The target is the phenylalanine--tRNA ligase beta subunit.

Target sequence: MQRSNLNWRSSYVLEMPLKFKDIPKFNKIRRDLALLIDKNINYQDLYQTAKKNKSPFIKDINLFDVYEGKNLPEGKKSYAMSFELLNEEKTLEEKEISEVMDSLIKAFQKEYNAELRS

Starting nanobody, numbered sequentially along its chain: QVQLVESGGGSVQAGGSLRLSCAASGRTFSDYTFAWFRQAPGKERENVAVISRDGDSTYYAESVKGRFTISRDNAKNTVYLQMNSLKPEDTAVYYCAAIEHRESDKRLSISKRYWGQGTQVTVSS

The predicted pose of the binder on its target:
Amino acid sequence: MQRSNLNWRSSYVLEMPLKFKDIPKFNKIRRDLALLIDKNINYQDLYQTAKKNKSPFIKDINLFDVYEGKNLPEGKKSYAMSFELLNEEKTLEEKEISEVMDSLIKAFQKEYNAELRS
Amino acid sequence: QVQLVESGGGSVQAGGSLRLSCAASGRTFSDYTFAWFRQAPGKERENVAVISRDGDSTYYAESVKGRFTISRDNAKNTVYLQMNSLKPEDTAVYYCAAIEHRESDKRLSISKRYWGQGTQVTVSS
Repeated sequence: MQRSNLNWRSSYVLEMPLKFKDIPKFNKIRRDLALLIDKNINYQDLYQTAKKNKSPFIKDINLFDVYEGKNLPEGKKSYAMSFELLNEEKTLEEKEISEVMDSLIKAFQKEYNAELRS
Repeated sequence: QVQLVESGGGSVQAGGSLRLSCAASGRTFSDYTFAWFRQAPGKERENVAVISRDGDSTYYAESVKGRFTISRDNAKNTVYLQMNSLKPEDTAVYYCAAIEHRESDKRLSISKRYWGQGTQVTVSS
């Protein structure tokens, strides 16, 4: 860490990377999408679609919630994905964040007929 | 707040098994979704398995499907990852994460996550 240790500790991570040249000057922004998708859609496919997004601001993509309960339409499941965004040159503006998220939403809708949940 | 402590990591030969445990301290264990992530040197952290709050819904990465099982024991406030048929490619630091569901606007929201310290799993040929 800033000590001679690791930088990936829970809750307190942001400071001591093995590969960092510089500490980021701006905070990462996290945004989540809850998607309603066909049960046969693989998370890996969603992940790859998001990785193909040309935005330089998407730094991390994670699946953080799953639901396949009876209250969903037959053949559907819900996946919630988390996106960490960062511009290393300046603080991201809400317009820029919204544009990235809209692009992701449109891609998921087009490729998988995904719906936003709640 | 929740604090997570992973255990059960170690070295094993290919084909072997390990069971990871994630002990959660704090109140409201039943309010969290839990996940296991892993990170190999030089690679991005990846989802391995996710288990819903009620335990009835799970997700597994394709690379571990059929070999790994996530479970939770609400009486012991513990999440498990049973890892069978281990391969050298499974070598990584494994992290437990607790995810708090949060209401936000309809399209953009923020979840709150708590991470454990990680436990090393090494699988040799």

Nothing here is measured: the structures are computed, and each effect on binding is judged from a prediction of the interface.

## Step 1: Positions 33 and 106

Problem: The binder's Thr33, in CDR1, hydrogen-bonds to and rests against target Asp65, while Lys106 in CDR3 only grazes target Ser118. What does Thr33→Asn + Lys106→Glu do?

Solution: The pair is predicted to destabilize the complex and is dropped. The variant cannot be placed reliably, so its contacts are unknown. Asparagine may fit Asp65 less well, or the charge reversal may be unwelcome.

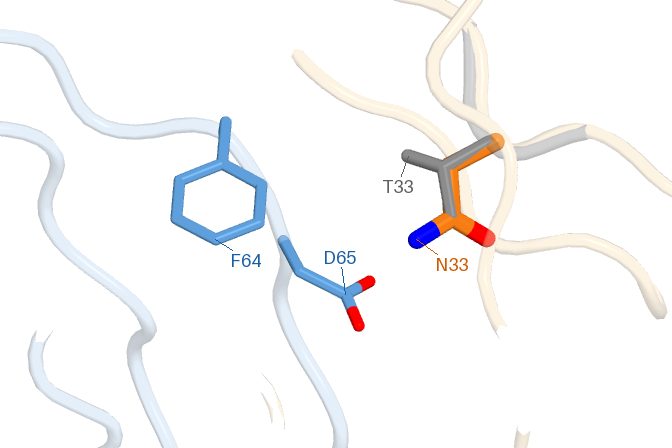
Thr33→Asn near target Phe64 and Asp65, with the old side chain gray, the new one orange and target residues blue. Each close-up shows one of several predicted models, with close polar atoms joined by dashes; some don't hold up in repeat predictions, and the text doesn't count them.

## Step 2: Position 114

Problem: Tyr114, at the end of CDR3, has no lasting contact with the target. What follows from Tyr114→His?

Solution: The swap is predicted to destabilize the complex, so tyrosine stays. No dependable binding position emerges, and contacts do not explain the loss. Tyrosine may help support the loop's shape.

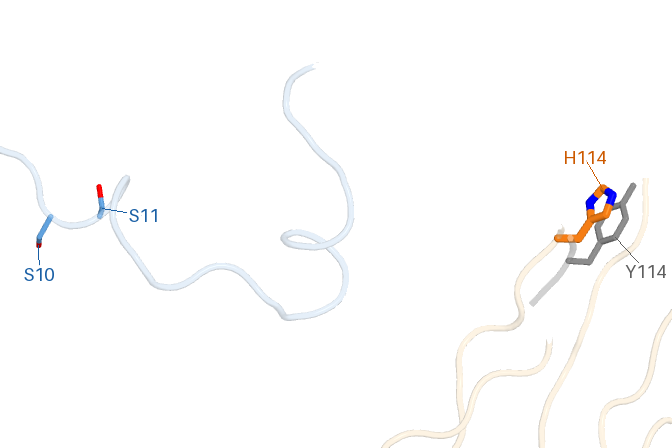
Tyr114→His, shown with target Ser10 and Ser11.

## Step 3: Positions 58 and 59

Problem: In CDR2, Thr58 brushes target Val66, and Tyr59 lies against target Tyr43 and Leu63. How does Thr58→Leu + Tyr59→Ala fare?

Solution: Strong destabilization is predicted, and neither swap is kept. The new arrangement is uncertain. Alanine probably leaves bare a hydrophobic patch that the ring covers, though leucine may share the blame.

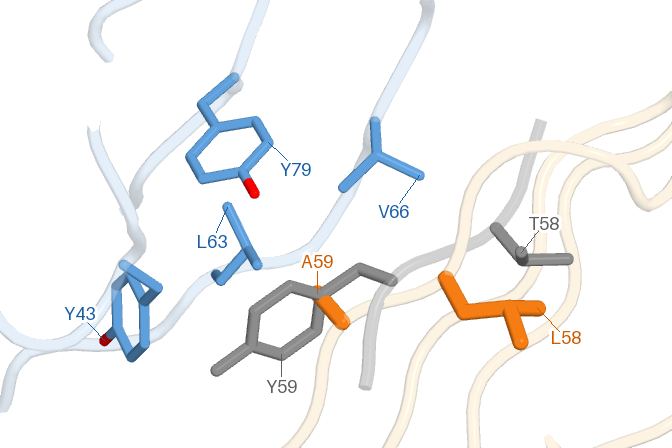
Thr58→Leu + Tyr59→Ala beside target Tyr43, Leu63, Val66 and Tyr79.

## Step 4: Positions 58 and 114

Problem: Binder Thr58 makes only glancing contact with target Val66, and binder Tyr114 has no steady partner. What about Thr58→Ser + Tyr114→Arg?

Solution: Together they are predicted to destabilize the complex greatly, leaving the starting nanobody as the best design so far. There is no trustworthy placement to inspect. As in step 2, losing Tyr114 may unsettle CDR3, but this pair alone cannot show that.

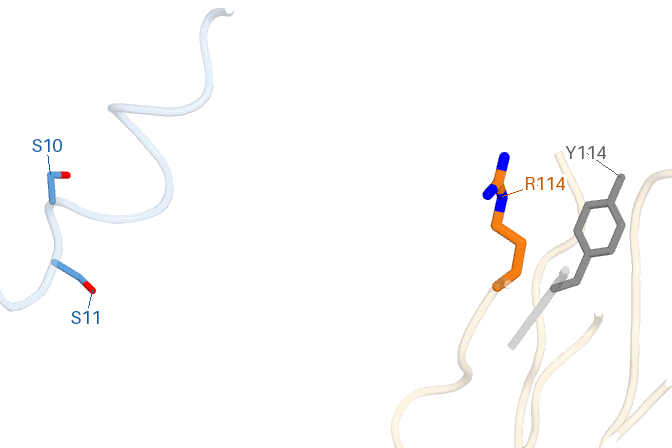
Tyr114→Arg, shown with target Ser10 and Ser11.

## Step 5: Positions 57 and 108

Problem: Ser57 in CDR2 touches target Val66 and hydrogen-bonds to the backbone of target Glu68. Leu108 in CDR3 leans on target Met101. What is the effect of Ser57→Gly + Leu108→Gln?

Solution: The complex is predicted to be much less stable, so both swaps are discarded. The new contacts are unclear. Glycine removes a hydroxyl and loosens the backbone, while glutamine makes a greasy side chain polar; either could be costly.

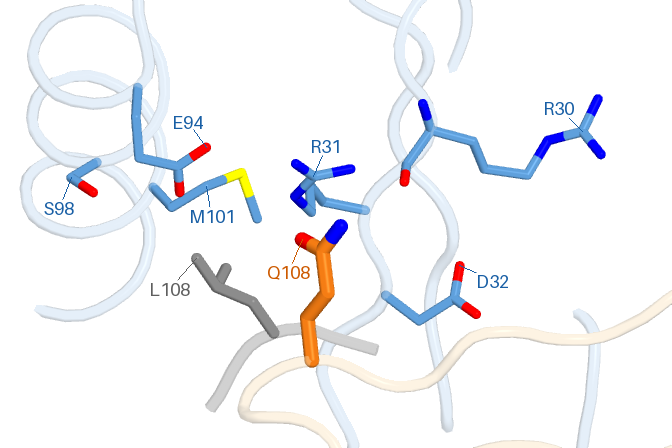
Leu108→Gln with target Arg30, Arg31, Asp32, Glu94, Ser98 and Met101.

## Step 6: Positions 107 and 111

Problem: In CDR3, Arg107 forms a salt bridge with target Asp102 and touches target Leu116. Binder Ser111 hydrogen-bonds to target Asp32 through backbone and side chain, and meets target Phe64. What happens with Arg107→Tyr + Ser111→Ile?

Solution: This combination is predicted to destabilize the complex and is set aside. Although the variant's position is unresolved, tyrosine lacks arginine's charge and isoleucine lacks serine's hydroxyl, so poorer pairing with the aspartates is a plausible cause.

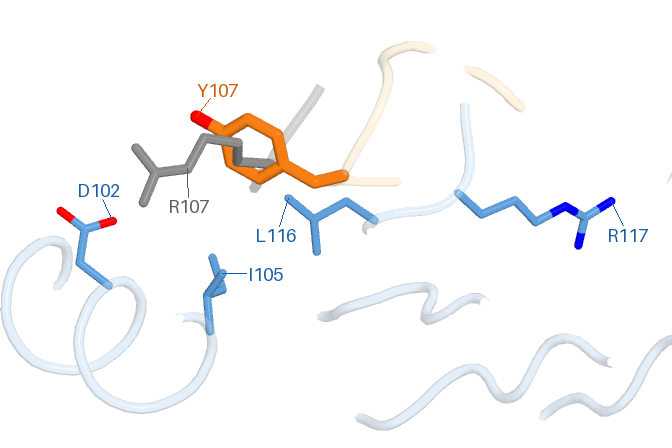
Arg107→Tyr near target Asp102, Ile105, Leu116 and Arg117.

## Step 7: Positions 52 and 99

Problem: Ser52 in CDR2 just reaches target Val66, and Ile99 in CDR3 sits against target Phe64. What does Ser52→Asn + Ile99→Trp do?

Solution: The pair is predicted to stabilize the complex, giving a new best design so far. Asn52 now presses against Val66, and Trp99 covers target Asn62 as well as Phe64. The binder shifts: its Arg113 gains a salt bridge with target Asp60, while its Asn47, Arg107 and Leu108 lose their packing against target Leu63, Leu116 and Met101, respectively. The larger side chains probably cover the target's strand surface better, though neither can be credited alone.

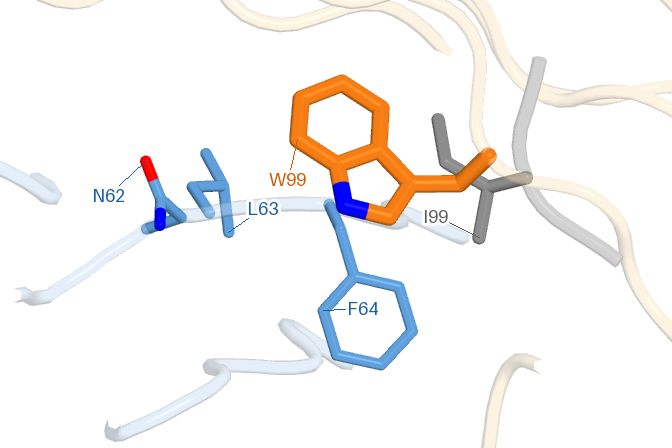
Ile99→Trp beside target Asn62, Leu63 and Phe64.

## Step 8: Position 113

Problem: Arg113 in CDR3 now forms salt bridges with target Asp60 and Glu84. How does Arg113→Asn compare?

Solution: Predicted stability is about the same, and arginine stays. Asn113 hydrogen-bonds to target Arg30, and the binder's framework Arg45 gains a hydrogen bond to target Asn62. These bonds may offset the lost salt bridges.

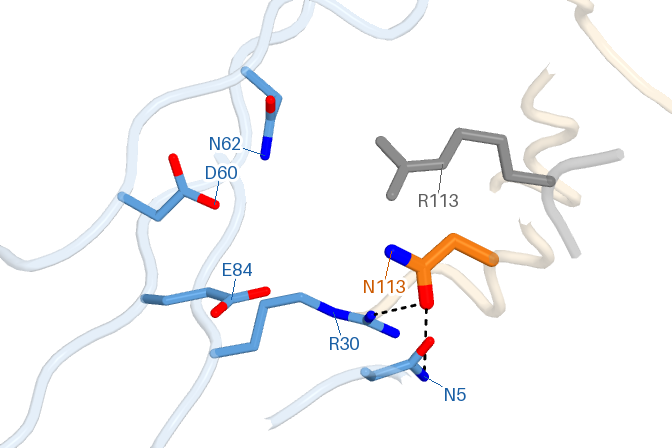
Arg113→Asn among target Arg30, Asp60, Asn62 and Glu84.

## Step 9: Position 59

Problem: In the best design so far, Tyr59 nestles against target Tyr43, Leu63 and Tyr79. What follows from Tyr59→Arg?

Solution: This swap is predicted to destabilize the complex severely and is rejected. It yields no reliable arrangement, but it does isolate position 59. With step 3, it suggests that this hydrophobic patch suits an aromatic ring far better than a tiny or flexible, charged side chain.

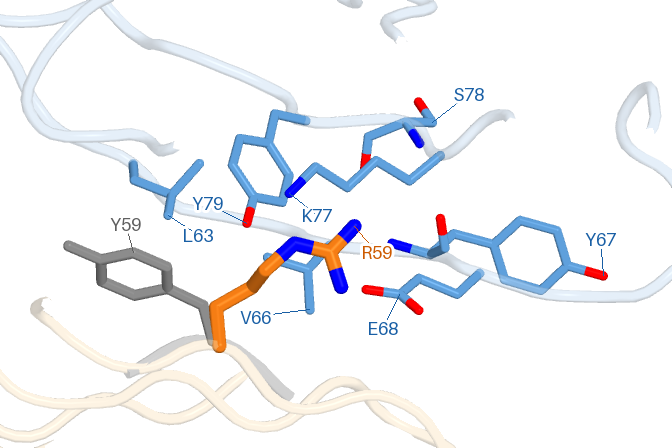
Tyr59→Arg with target residues including Leu63, Val66, Glu68 and Tyr79.

## Step 10: Position 110

Problem: Ile110 in CDR3 only skims target Arg30 and Asp32. What does Ile110→Leu change?

Solution: The prediction leaves stability essentially unchanged, so the swap is not adopted. Leu110 has no persistent target contact, suggesting that neither hydrophobic side chain contributes much here.

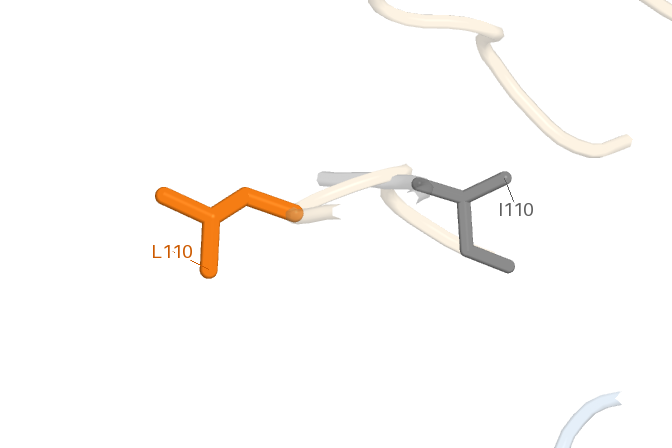
Ile110→Leu, with no target residue close enough to be drawn.

## Step 11: Positions 106 and 110

Problem: In CDR3, Lys106 lightly touches target Ser118, and Ile110 grazes target Arg30 and Asp32. How does Lys106→His + Ile110→Gly fare?

Solution: The pair is predicted to stabilize the complex greatly, and both swaps join the best design so far. His106 settles against target Leu33 and Ile105. Gly110 makes a backbone-to-backbone hydrogen bond with target Arg30, and the backbone of binder Leu108 gains one to target Arg31. The ring likely suits those hydrophobic residues better than a charged chain, while glycine may let the loop approach the target strand. Their shares of the gain are unknown.

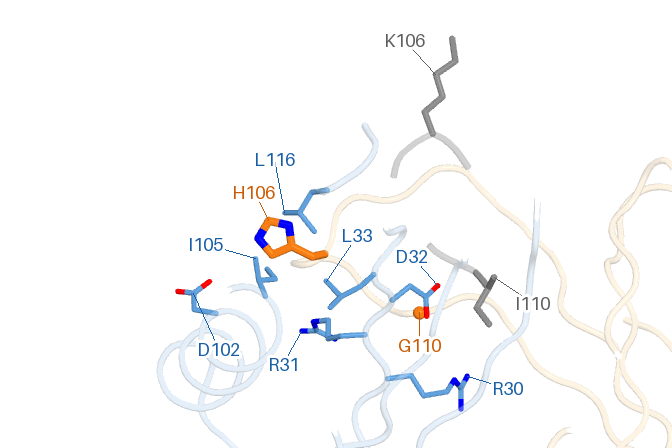
Lys106→His + Ile110→Gly with target residues including Arg30, Arg31, Leu33 and Ile105.

## Step 12: Position 108

Problem: Binder Leu108 now hydrogen-bonds through its backbone to target Arg31. What happens with Leu108→Ile?

Solution: No clear change in stability is predicted, and leucine remains. Ile108 makes only faint contact with target Arg30 and Arg31, so the backbone bond appears dispensable.

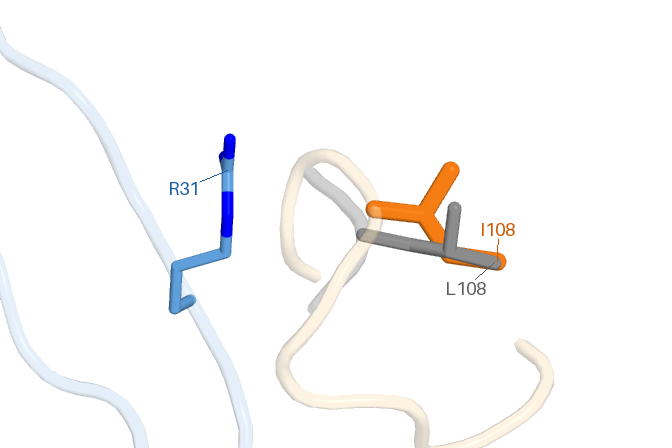
Leu108→Ile beside target Arg31.

## Step 13: Position 99

Problem: The binder's Trp99 lies across target Asn62 and Phe64. What is the effect of Trp99→Phe?

Solution: The complex is predicted to be about as stable as before, so tryptophan is retained. Phe99 keeps only the Phe64 contact. Binder Asn47 and Arg113 gain packing against target Leu63 and Glu84, respectively, while binder Leu108 loses its bond to target Arg31. A smaller ring seems sufficient, perhaps helped by these adjustments.

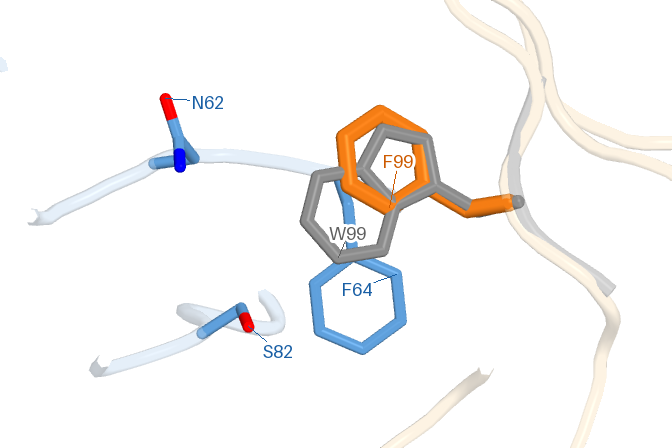
Trp99→Phe near target Asn62, Phe64 and Ser82.

## Step 14: Position 113

Problem: Binder Arg113 forms salt bridges with target Asp60 and Glu84, and also sits near the positive charge of target Arg30. What does Arg113→Gln do?

Solution: Glutamine is predicted to stabilize the complex and is carried forward. Gln113 rests against Arg30 and hydrogen-bonds to Glu84. Binder Asn47 gains packing against target Tyr43 and Leu63, while binder Ser111 loses its contact with target Phe64. A neutral amide probably relieves repulsion while preserving a link to Glu84. The shorter asparagine of step 8 lacks that link, which may explain why it brings no gain, though it is tested in an earlier design.

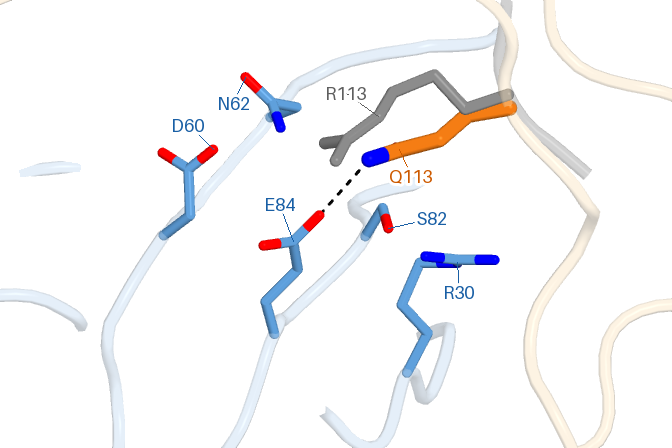
Arg113→Gln among target Arg30, Asp60, Asn62, Ser82 and Glu84.

## Step 15: Position 58

Problem: Thr58 in CDR2 still only brushes target Val66. How does Thr58→Ser fare on its own?

Solution: Predicted stability hardly moves, and threonine stays. Serine makes the same glancing contact, so the methyl group seems unimportant. This points to Tyr114→Arg as the likelier cause of the loss in step 4, although the surrounding design has changed.

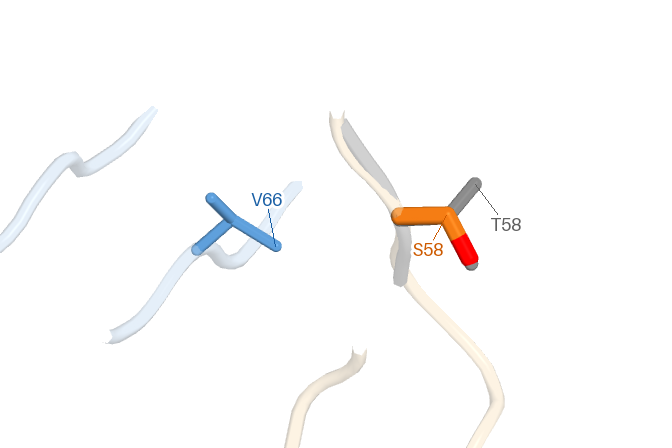
Thr58→Ser beside target Val66.

## Step 16: Position 105

Problem: Asp105 in CDR3 is in marginal contact with target Asp32. What follows from Asp105→Asn?

Solution: The swap is predicted neither to stabilize nor to destabilize the complex appreciably, and is not kept. Asn105 meets Asp32 just as lightly, suggesting that any repulsion between the aspartates is weak.

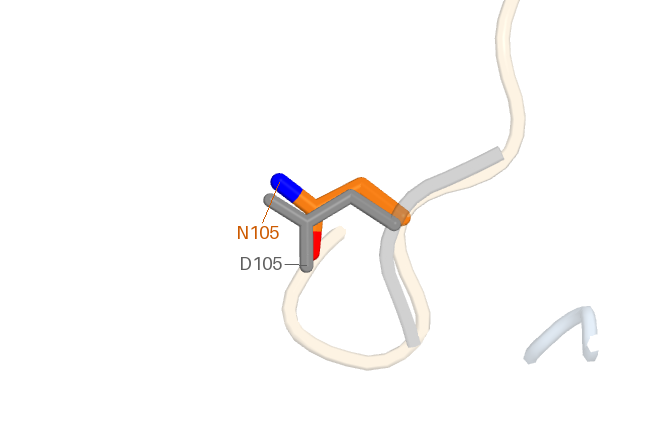
Asp105→Asn, with no target residue close enough to be drawn.

## What this target wants

The best design overall carries Ser52→Asn + Ile99→Trp + Lys106→His + Ile110→Gly + Arg113→Gln. Its interface is modelled with confidence, and its complex is predicted to be far more stable than the starting one.

Its sequence: QVQLVESGGGSVQAGGSLRLSCAASGRTFSDYTFAWFRQAPGKERENVAVINRDGDSTYYAESVKGRFTISRDNAKNTVYLQMNSLKPEDTAVYYCAAWEHRESDHRLSGSKQYWGQGTQVTVSS

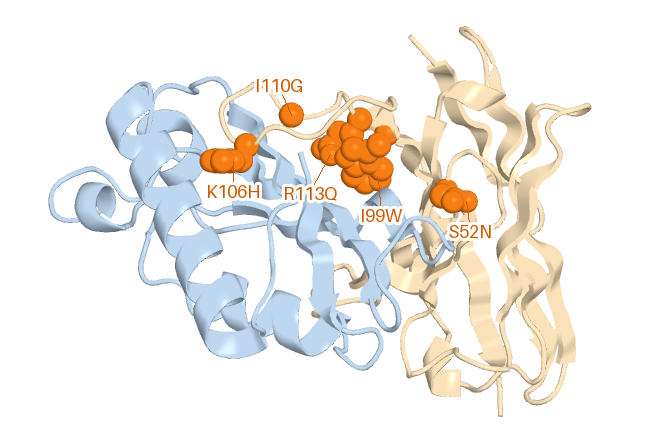
The whole final complex, with the target pale blue, the binder pale orange and side chains that differ from the start as orange spheres.

The predictions favor a binder that covers the target strand from Asn62 to Tyr67. The clearest preference is for binder Tyr59 against target Tyr43 and Leu63. At binder position 99, tryptophan and phenylalanine serve about equally over target Phe64. The binder's small polar Thr33 and Ser57 hydrogen-bond to the target backbone, though neither is tested alone. Its Phe37, Glu44, Arg45, Asn47, Val50 and Glu62 add contacts but are never varied.

Further along CDR3, the predictions favor His106, against target Leu33, Met101 and Ile105, together with Gly110, bonded to the backbone of target Arg30. Binder Ser111 supplies hydrogen bonds to target Asp32. At binder position 113, neutral glutamine is preferred between the opposite charges of target Arg30 and Glu84.

The predictions argue against replacing binder Tyr59 with a charged or tiny residue, and against disturbing binder Tyr114 despite its lack of steady target contact. Paired swaps that disturb the polar groups at binder positions 33, 57, 107 and 111 also fare poorly, while conservative swaps at 58, 105, 108 and 110 offer no predicted gain.